Side-chain changes in a minibinder against a DUF2591 domain-containing protein

The surface that the binder covered on its target, a DUF2591 domain-containing protein, ran from a pair of helices across to a short strand and its flanking loops. The binder was a 73-residue miniprotein that faced it with a helix, several strands and a loop.

Target sequence: MSTDRELLELAAKAINGIYDSGTGCISLDGGIDYEQWEPLDDAGDAFRLAAALQFSVDFENGSVWGAGDLDMTRLGKVSVEQPCFRRAIVEAAAEIGRSMP

Starting binder: PLRYKVLVLKNSDGDIIIWAKVDEDSLALSDSDFDFYDPDDNEISFDEFFEILEEAFENGDGSLELIIEEVEQ

The predicted pose of the binder on its target:
Amino acid sequence: MSTDRELLELAAKAINGIYDSGTGCISLDGGIDYEQWEPLDDAGDAFRLAAALQFSVDFENGSVWGAGDLDMTRLGKVSVEQPCFRRAIVEAAAEIGRSMP
Amino acid sequence: PLRYKVLVLKNSDGDIIIWAKVDEDSLALSDSDFDFYDPDDNEISFDEFFEILEEAFENGDGSLELIIEEVEQ
Repeated sequence: MSTDRELLELAAKAINGIYDSGTGCISLDGGIDYEQWEPLDDAGDAFRLAAALQFSVDFENGSVWGAGDLDMTRLGKVSVEQPCFRRAIVEAAAEIGRSMP
Repeated sequence: PLRYKVLVLKNSDGDIIIWAKVDEDSLALSDSDFDFYDPDDNEISFDEFFEILEEAFENGDGSLELIIEEVEQ
């Protein structure tokens, strides 16, 4: 598996989605409907991912931060340093997905 | 109950650089749920909005802050 496919699978998990790496699509309804989703390559998909997880951006340090939900006691805080903005967003989302039971 | 969010890019003086009006449905995977604006409330494209964010991020512009604010009608 490529590193990018693992990141996308985990990022999709963070927003309760199912990622199909063969088609580059995500399902947000339990695998019933799929739509194109490529946040590493599409600015709109990246932006919507960051918005869905309510990420904060630290421009000075080139990092993306997030709690993963509004009750920070349940998911812990994530922080990712990455010079590419889109990749920083996906990596932070993947860390949230990786931490989910 | 209205869930109306504004995404605001501010400098250290509190001046708004760009902002976006965000519907609650913006948590869906559709960029048609966003309207983007300059500080004079003129509409700008998503491409212009995102390019400003991406450039600020890659340049390490520590004077800027991106905030999500909730607005009640």

On the target, this surface included three phenylalanines (F47, F59 and F85) and two arginines (R48 and R86). All structures and all shifts in binding described here were computed, and none was checked by experiment.

The first design carried L66F, in the binder's fourth strand, where the leucine had rested against target F59. Against the starting binder, predicted binding came out equivalent, and the change was not kept. The phenylalanine lay against target A51 and Q54, with a backbone hydrogen bond to S56, so it may have traded one contact for others of similar worth.

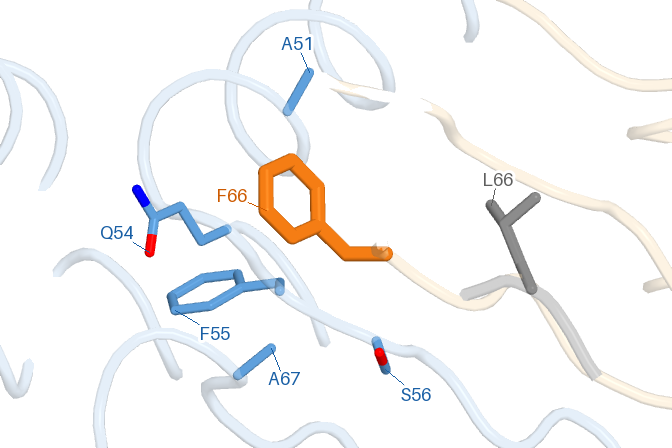
L66F near target A51, Q54, F55, S56 and A67, with the old side chain overlaid in gray, the new one in orange and target residues in blue. In every panel, a dashed line is a polar contact in that particular model; the text counts only contacts that most of the models share.

Next came E54D/L64V/I68L. Binder E54 had touched target F85 and formed a salt bridge with R86, while L64 had met target F59 and I68 target Q54. In silico, affinity fell far below that of the starting binder. No reliable pose emerged, so contacts could not explain the loss.

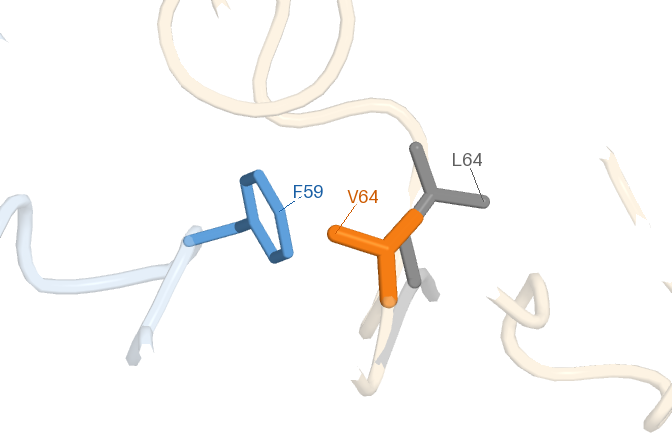
L64V beside target F59, with the variant laid onto the earlier pose.

F50Y/F57N/L66F altered two helix positions and one strand position. Binder F50 had touched target A43, F47, F85 and R86, F57 a broad patch including target F59, P83 and F85, and L66 target F59. The modelled interaction was strengthened, and this became the best design so far. Y50 lay against target A43, G44 and F47 and hydrogen-bonded to R48. N57 stayed against target F59 and F85 and hydrogen-bonded to the backbone of P83 and F85, while F66 met target Q54 and S56. Since L66F alone had been neutral, the new polar contacts from the helix were a plausible source of the gain, though this design did not separate the changes.

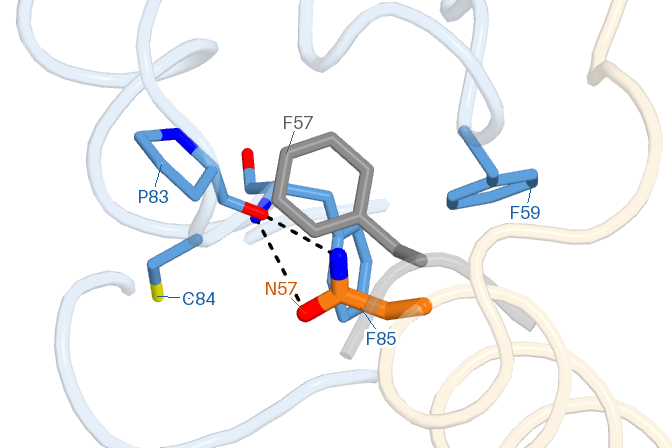
F57N among target F59, P83, C84 and F85, with the old binder laid onto the new pose.

L7F was made on that background, in the first strand, where the leucine had touched target F47. Against the best design so far, the prediction came out far better, and the change was carried forward. F7 reached both F47 and A51 on the target helix, while binder L9 gained contact with target F59 and binder F66 with target A67. The larger ring probably filled space that leucine had left open.

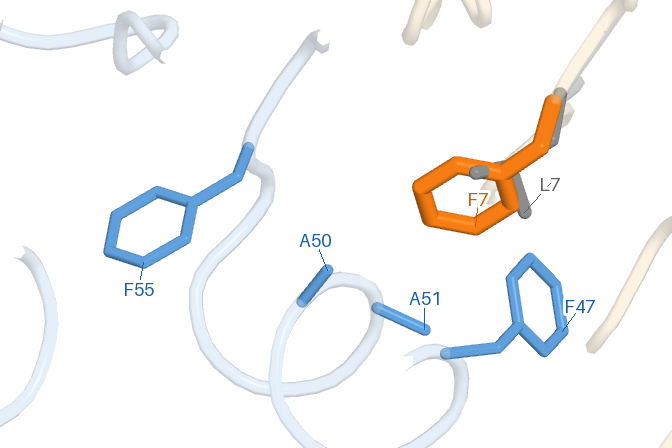
L7F beside target F47, A50, A51 and F55.

L64I changed a fourth-strand leucine that had touched target F47 and F59 and shared a backbone hydrogen bond with V57. Computed affinity declined relative to the best design so far. Isoleucine kept the hydrogen bond and touched target V57 and F59, but no longer F47. Branching closer to the backbone may have cost it that reach.

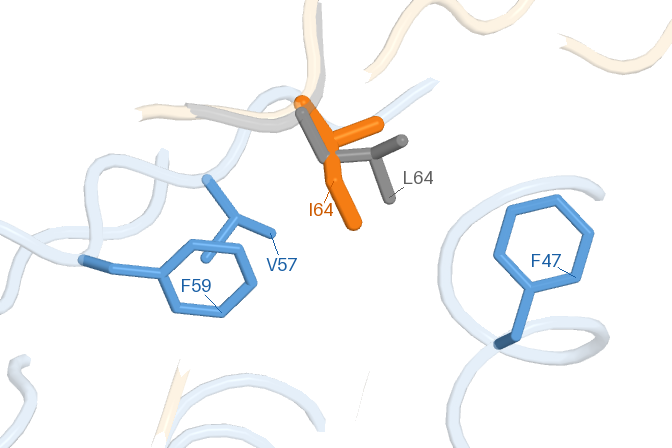
L64I with target F47, V57 and F59.

N57F restored the starting residue where asparagine had touched target F59 and F85 and hydrogen-bonded to the F85 backbone. The predicted interaction was weakened. Phenylalanine met the same two rings but could not make the hydrogen bond, and binder Y50 and E54 lost contact with target A43 and F85, respectively. This single change suggested that a polar link to the target backbone was worth more here than hydrophobic bulk.

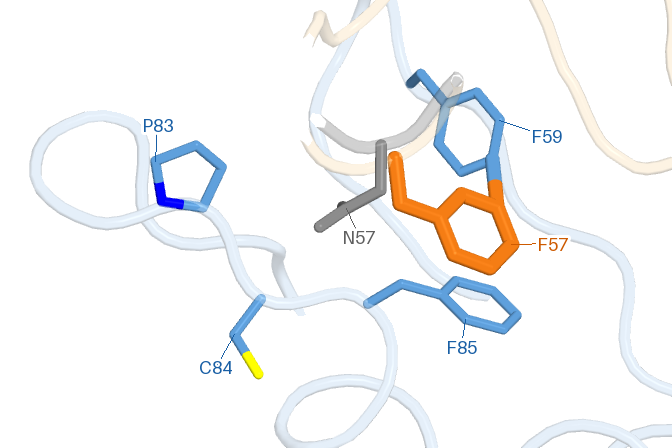
N57F with target F59, P83, C84 and F85.

In Y50M/S63G/I68V, the tyrosine had lain against target A43, G44 and F47 and hydrogen-bonded to R48. Binder S63 had only grazed the target, and I68 had made no steady contact. The computed result against the best design so far was far worse. M50 kept the packing but not the hydrogen bond, and the links from binder E54 to target R86 and binder N57 to the target backbone also disappeared. Losing the hydroxyl may have unsettled the helix contacts, though glycine could also have loosened the strand.

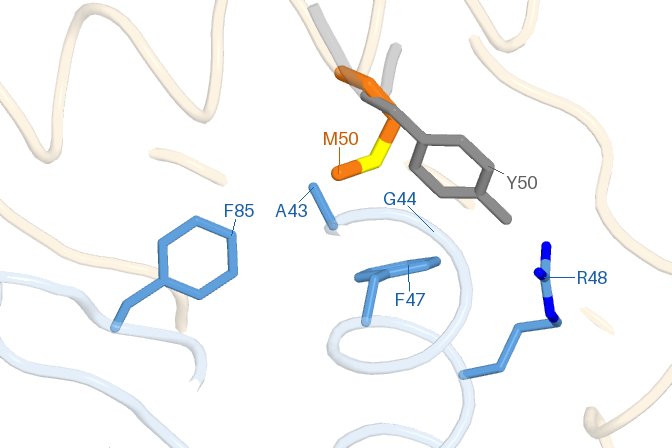
Y50M with target A43, G44, F47, R48 and F85.

E54L replaced the helix glutamate that had touched target A43 and F85 and paired with R86. In silico, affinity dropped steeply. Leucine only brushed target A43 and R86, and an added hydrogen bond from binder N57 to the target P83 backbone did not compensate. The position appeared to need both the charge and the fit of glutamate.

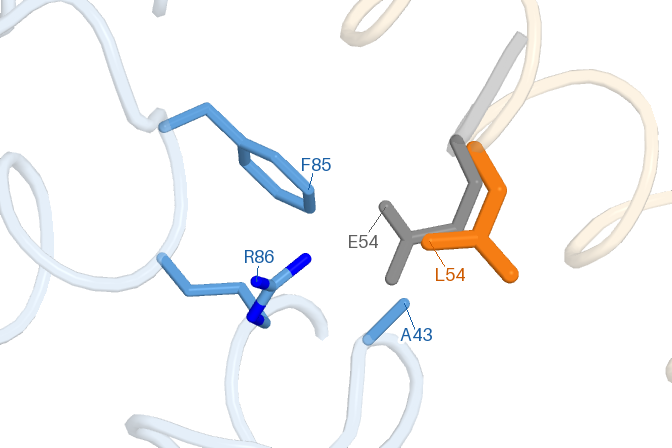
E54L with target A43, F85 and R86.

E65H changed a fourth-strand residue that had made only glancing contact with target S56. The modelled interaction was preserved, and the best design so far stayed as it was. Histidine was just as peripheral, which probably explained why the lost charge mattered little.

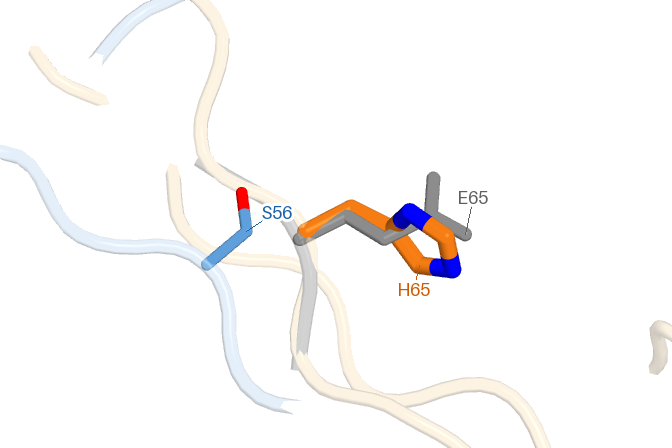
E65H beside target S56.

Y50F/L53M/F66K followed. Binder Y50 had hydrogen-bonded to target R48, L53 had touched target F47, and F66 had met target Q54 and A67 with a backbone hydrogen bond to S56. Compared with the best design so far, predicted binding was far worse. F50 lost target R48 and A43, K66 retained only target Q54, and M53 spread across target F47, F59 and F85. The missing hydrogen bonds were a likely cost, but no one change could be blamed.

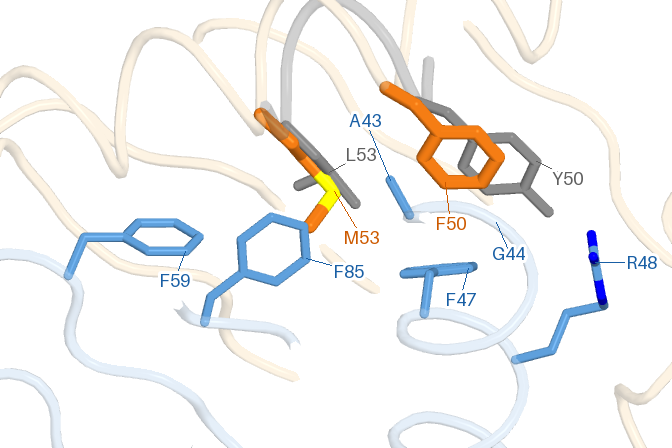
Y50F and L53M with target A43, G44, F47, R48, F59 and F85.

L29N/F34V/E54D altered two binder loop residues, L29 against target L28 and F34 against target F47 and A51, along with the glutamate paired with target R86. Computed affinity declined sharply. N29 still touched target L28, but V34 lost target A51, and D54 kept the salt bridge while losing target A43 and F85. The shorter side chains probably gave up useful packing, and keeping the charge pair did not rescue this combination.

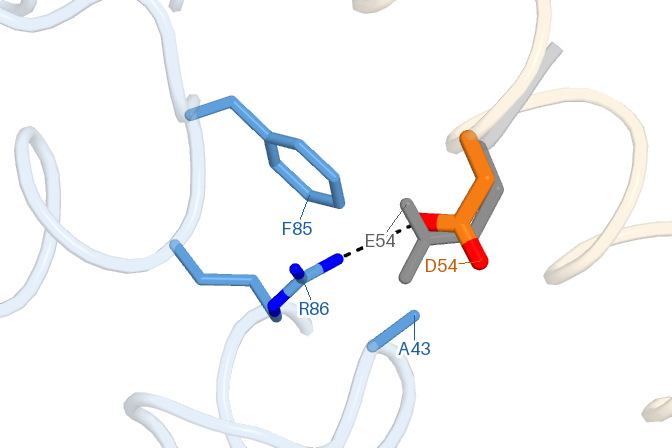
E54D with target A43, F85 and R86.

In S30E/E54K/G60I, binder loop residues S30 and G60 had been at the fringe, the first near target R48 and the second near target F59 and E60, while E54 had paired with target R86. The predicted interaction was greatly weakened. The variant could not be placed with confidence, so repulsion between the new lysine and target R86 remained only a chemical guess.

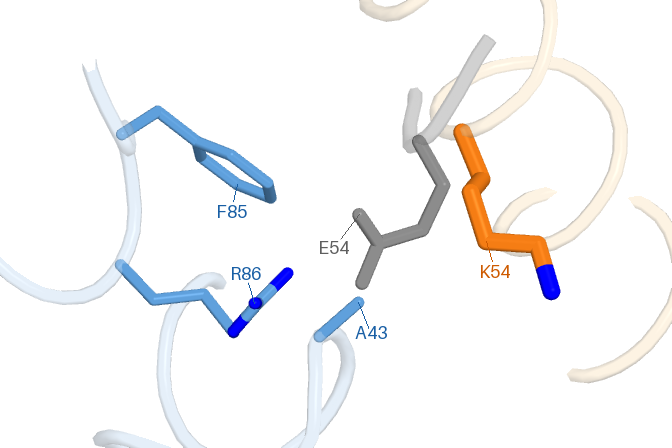
E54K with target A43, F85 and R86, with the variant laid onto the earlier pose.

A20L enlarged a second-strand alanine that had scarcely reached target F47. Against the best design so far, the prediction came out far worse. Leucine did settle against F47, but binder L9 lost target F59 and binder Y50 lost target A43. Extra bulk here may have crowded the residues already surrounding that ring and shifted the binder.

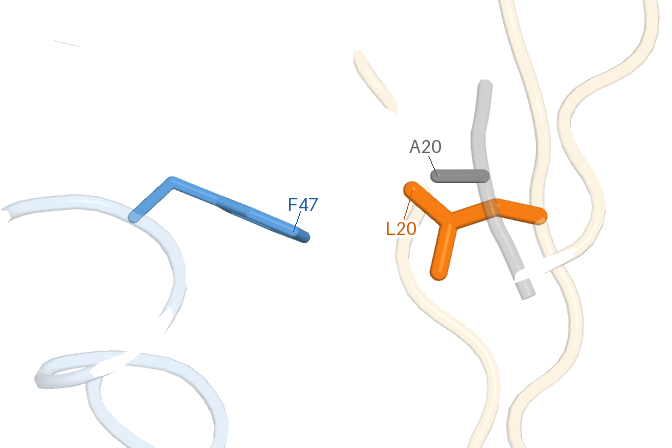
A20L beside target F47.

L53M was then made alone, at the helix leucine that had rested on target F47. In silico, affinity declined. Methionine touched target F47, F59 and F85, and binder F36 gained contact with F47, while binder Y50 lost target A43. The contacts did not clearly explain the result, although a more flexible side chain may have cost more to hold in place.

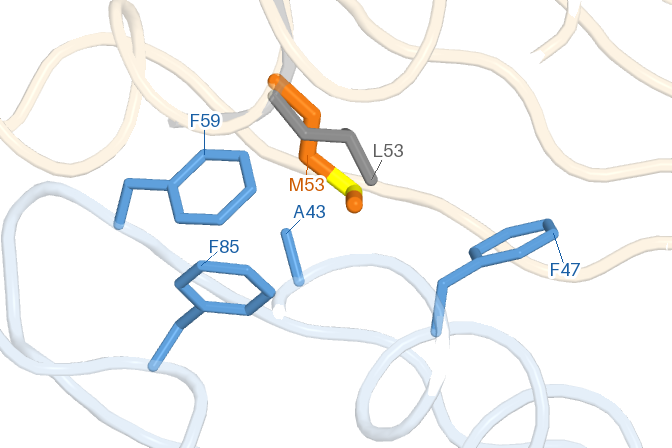
L53M with target A43, F47, F59 and F85.

Y50Q/N57L/F66N replaced binder residues that had hydrogen-bonded to target R48, F85 and S56, respectively. The modelled interaction was much weaker. Q50 bonded instead to target D42 and N66 to the target Q54 backbone, while L57 touched only target F85. The salt bridges from binder D31 to target R48 and binder E54 to target R86 were lost, and E54 sat near the like charge of target D42. The new hydrogen bonds apparently could not replace the old network.

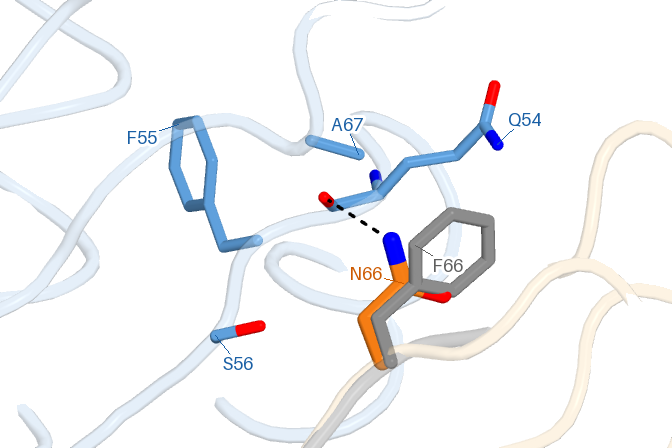
F66N with target Q54, F55, S56 and A67.

In L29I/F34L/E54M, binder L29 had touched target L28, F34 had covered target F47 and A51, and E54 had paired with target R86. The computed result against the best design so far was far worse. There was no dependable pose to interpret, though the loss was consistent with the other designs that lacked this glutamate.

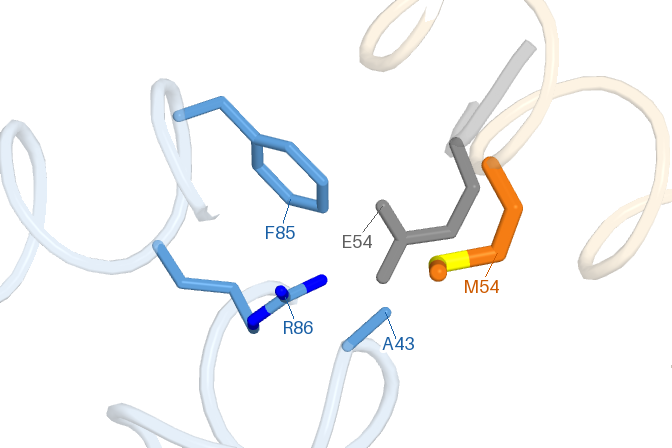
E54M with target A43, F85 and R86.

The best design overall was L7F/F50Y/F57N/L66F, which had a confidently modelled interface and was predicted to bind far better than the starting binder.

Final binder: PLRYKVFVLKNSDGDIIIWAKVDEDSLALSDSDFDFYDPDDNEISFDEFYEILEEANENGDGSLEFIIEEVEQ

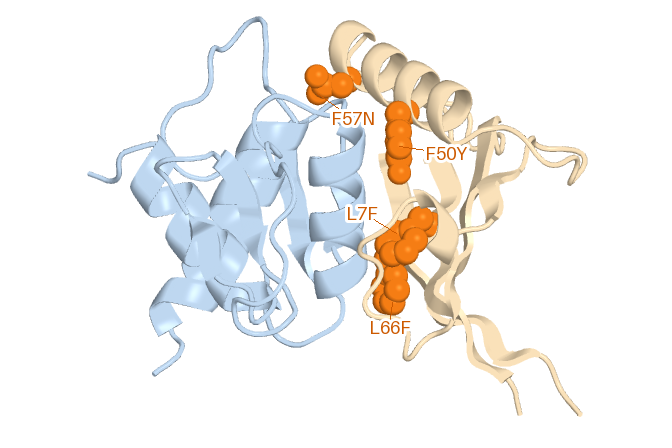
The whole final complex, with the target in pale blue, the binder in pale orange and the side chains that differ from the start as orange spheres.

Taken together, the predictions favored a closely fitted hydrophobic surround for target F47. Binder F7 and F34 spanned target F47 and A51, with binder F49, Y50, L53 and L64 also meeting the ring. Phenylalanine at binder position 7 gave the clearest single gain. Leucine was preferred to methionine at 53 and to isoleucine at 64, and alanine was strongly preferred to leucine at 20.

Around that core, the predictions favored specific polar partners: glutamate at binder position 54 to pair with target R86 while resting on A43 and F85, and asparagine at 57 to bond to the target F85 backbone. Tyrosine at 50, which joined binder D31 in engaging target R48, also looked useful, although it was never changed alone. Binder G62, L64 and F66 made backbone hydrogen bonds to target F59, V57 and S56, but the ring at 66 showed no benefit by itself. The changes to avoid, by these predictions, were replacing E54, giving up the helix's hydrogen bonds, and adding bulk merely because it touched more of the target.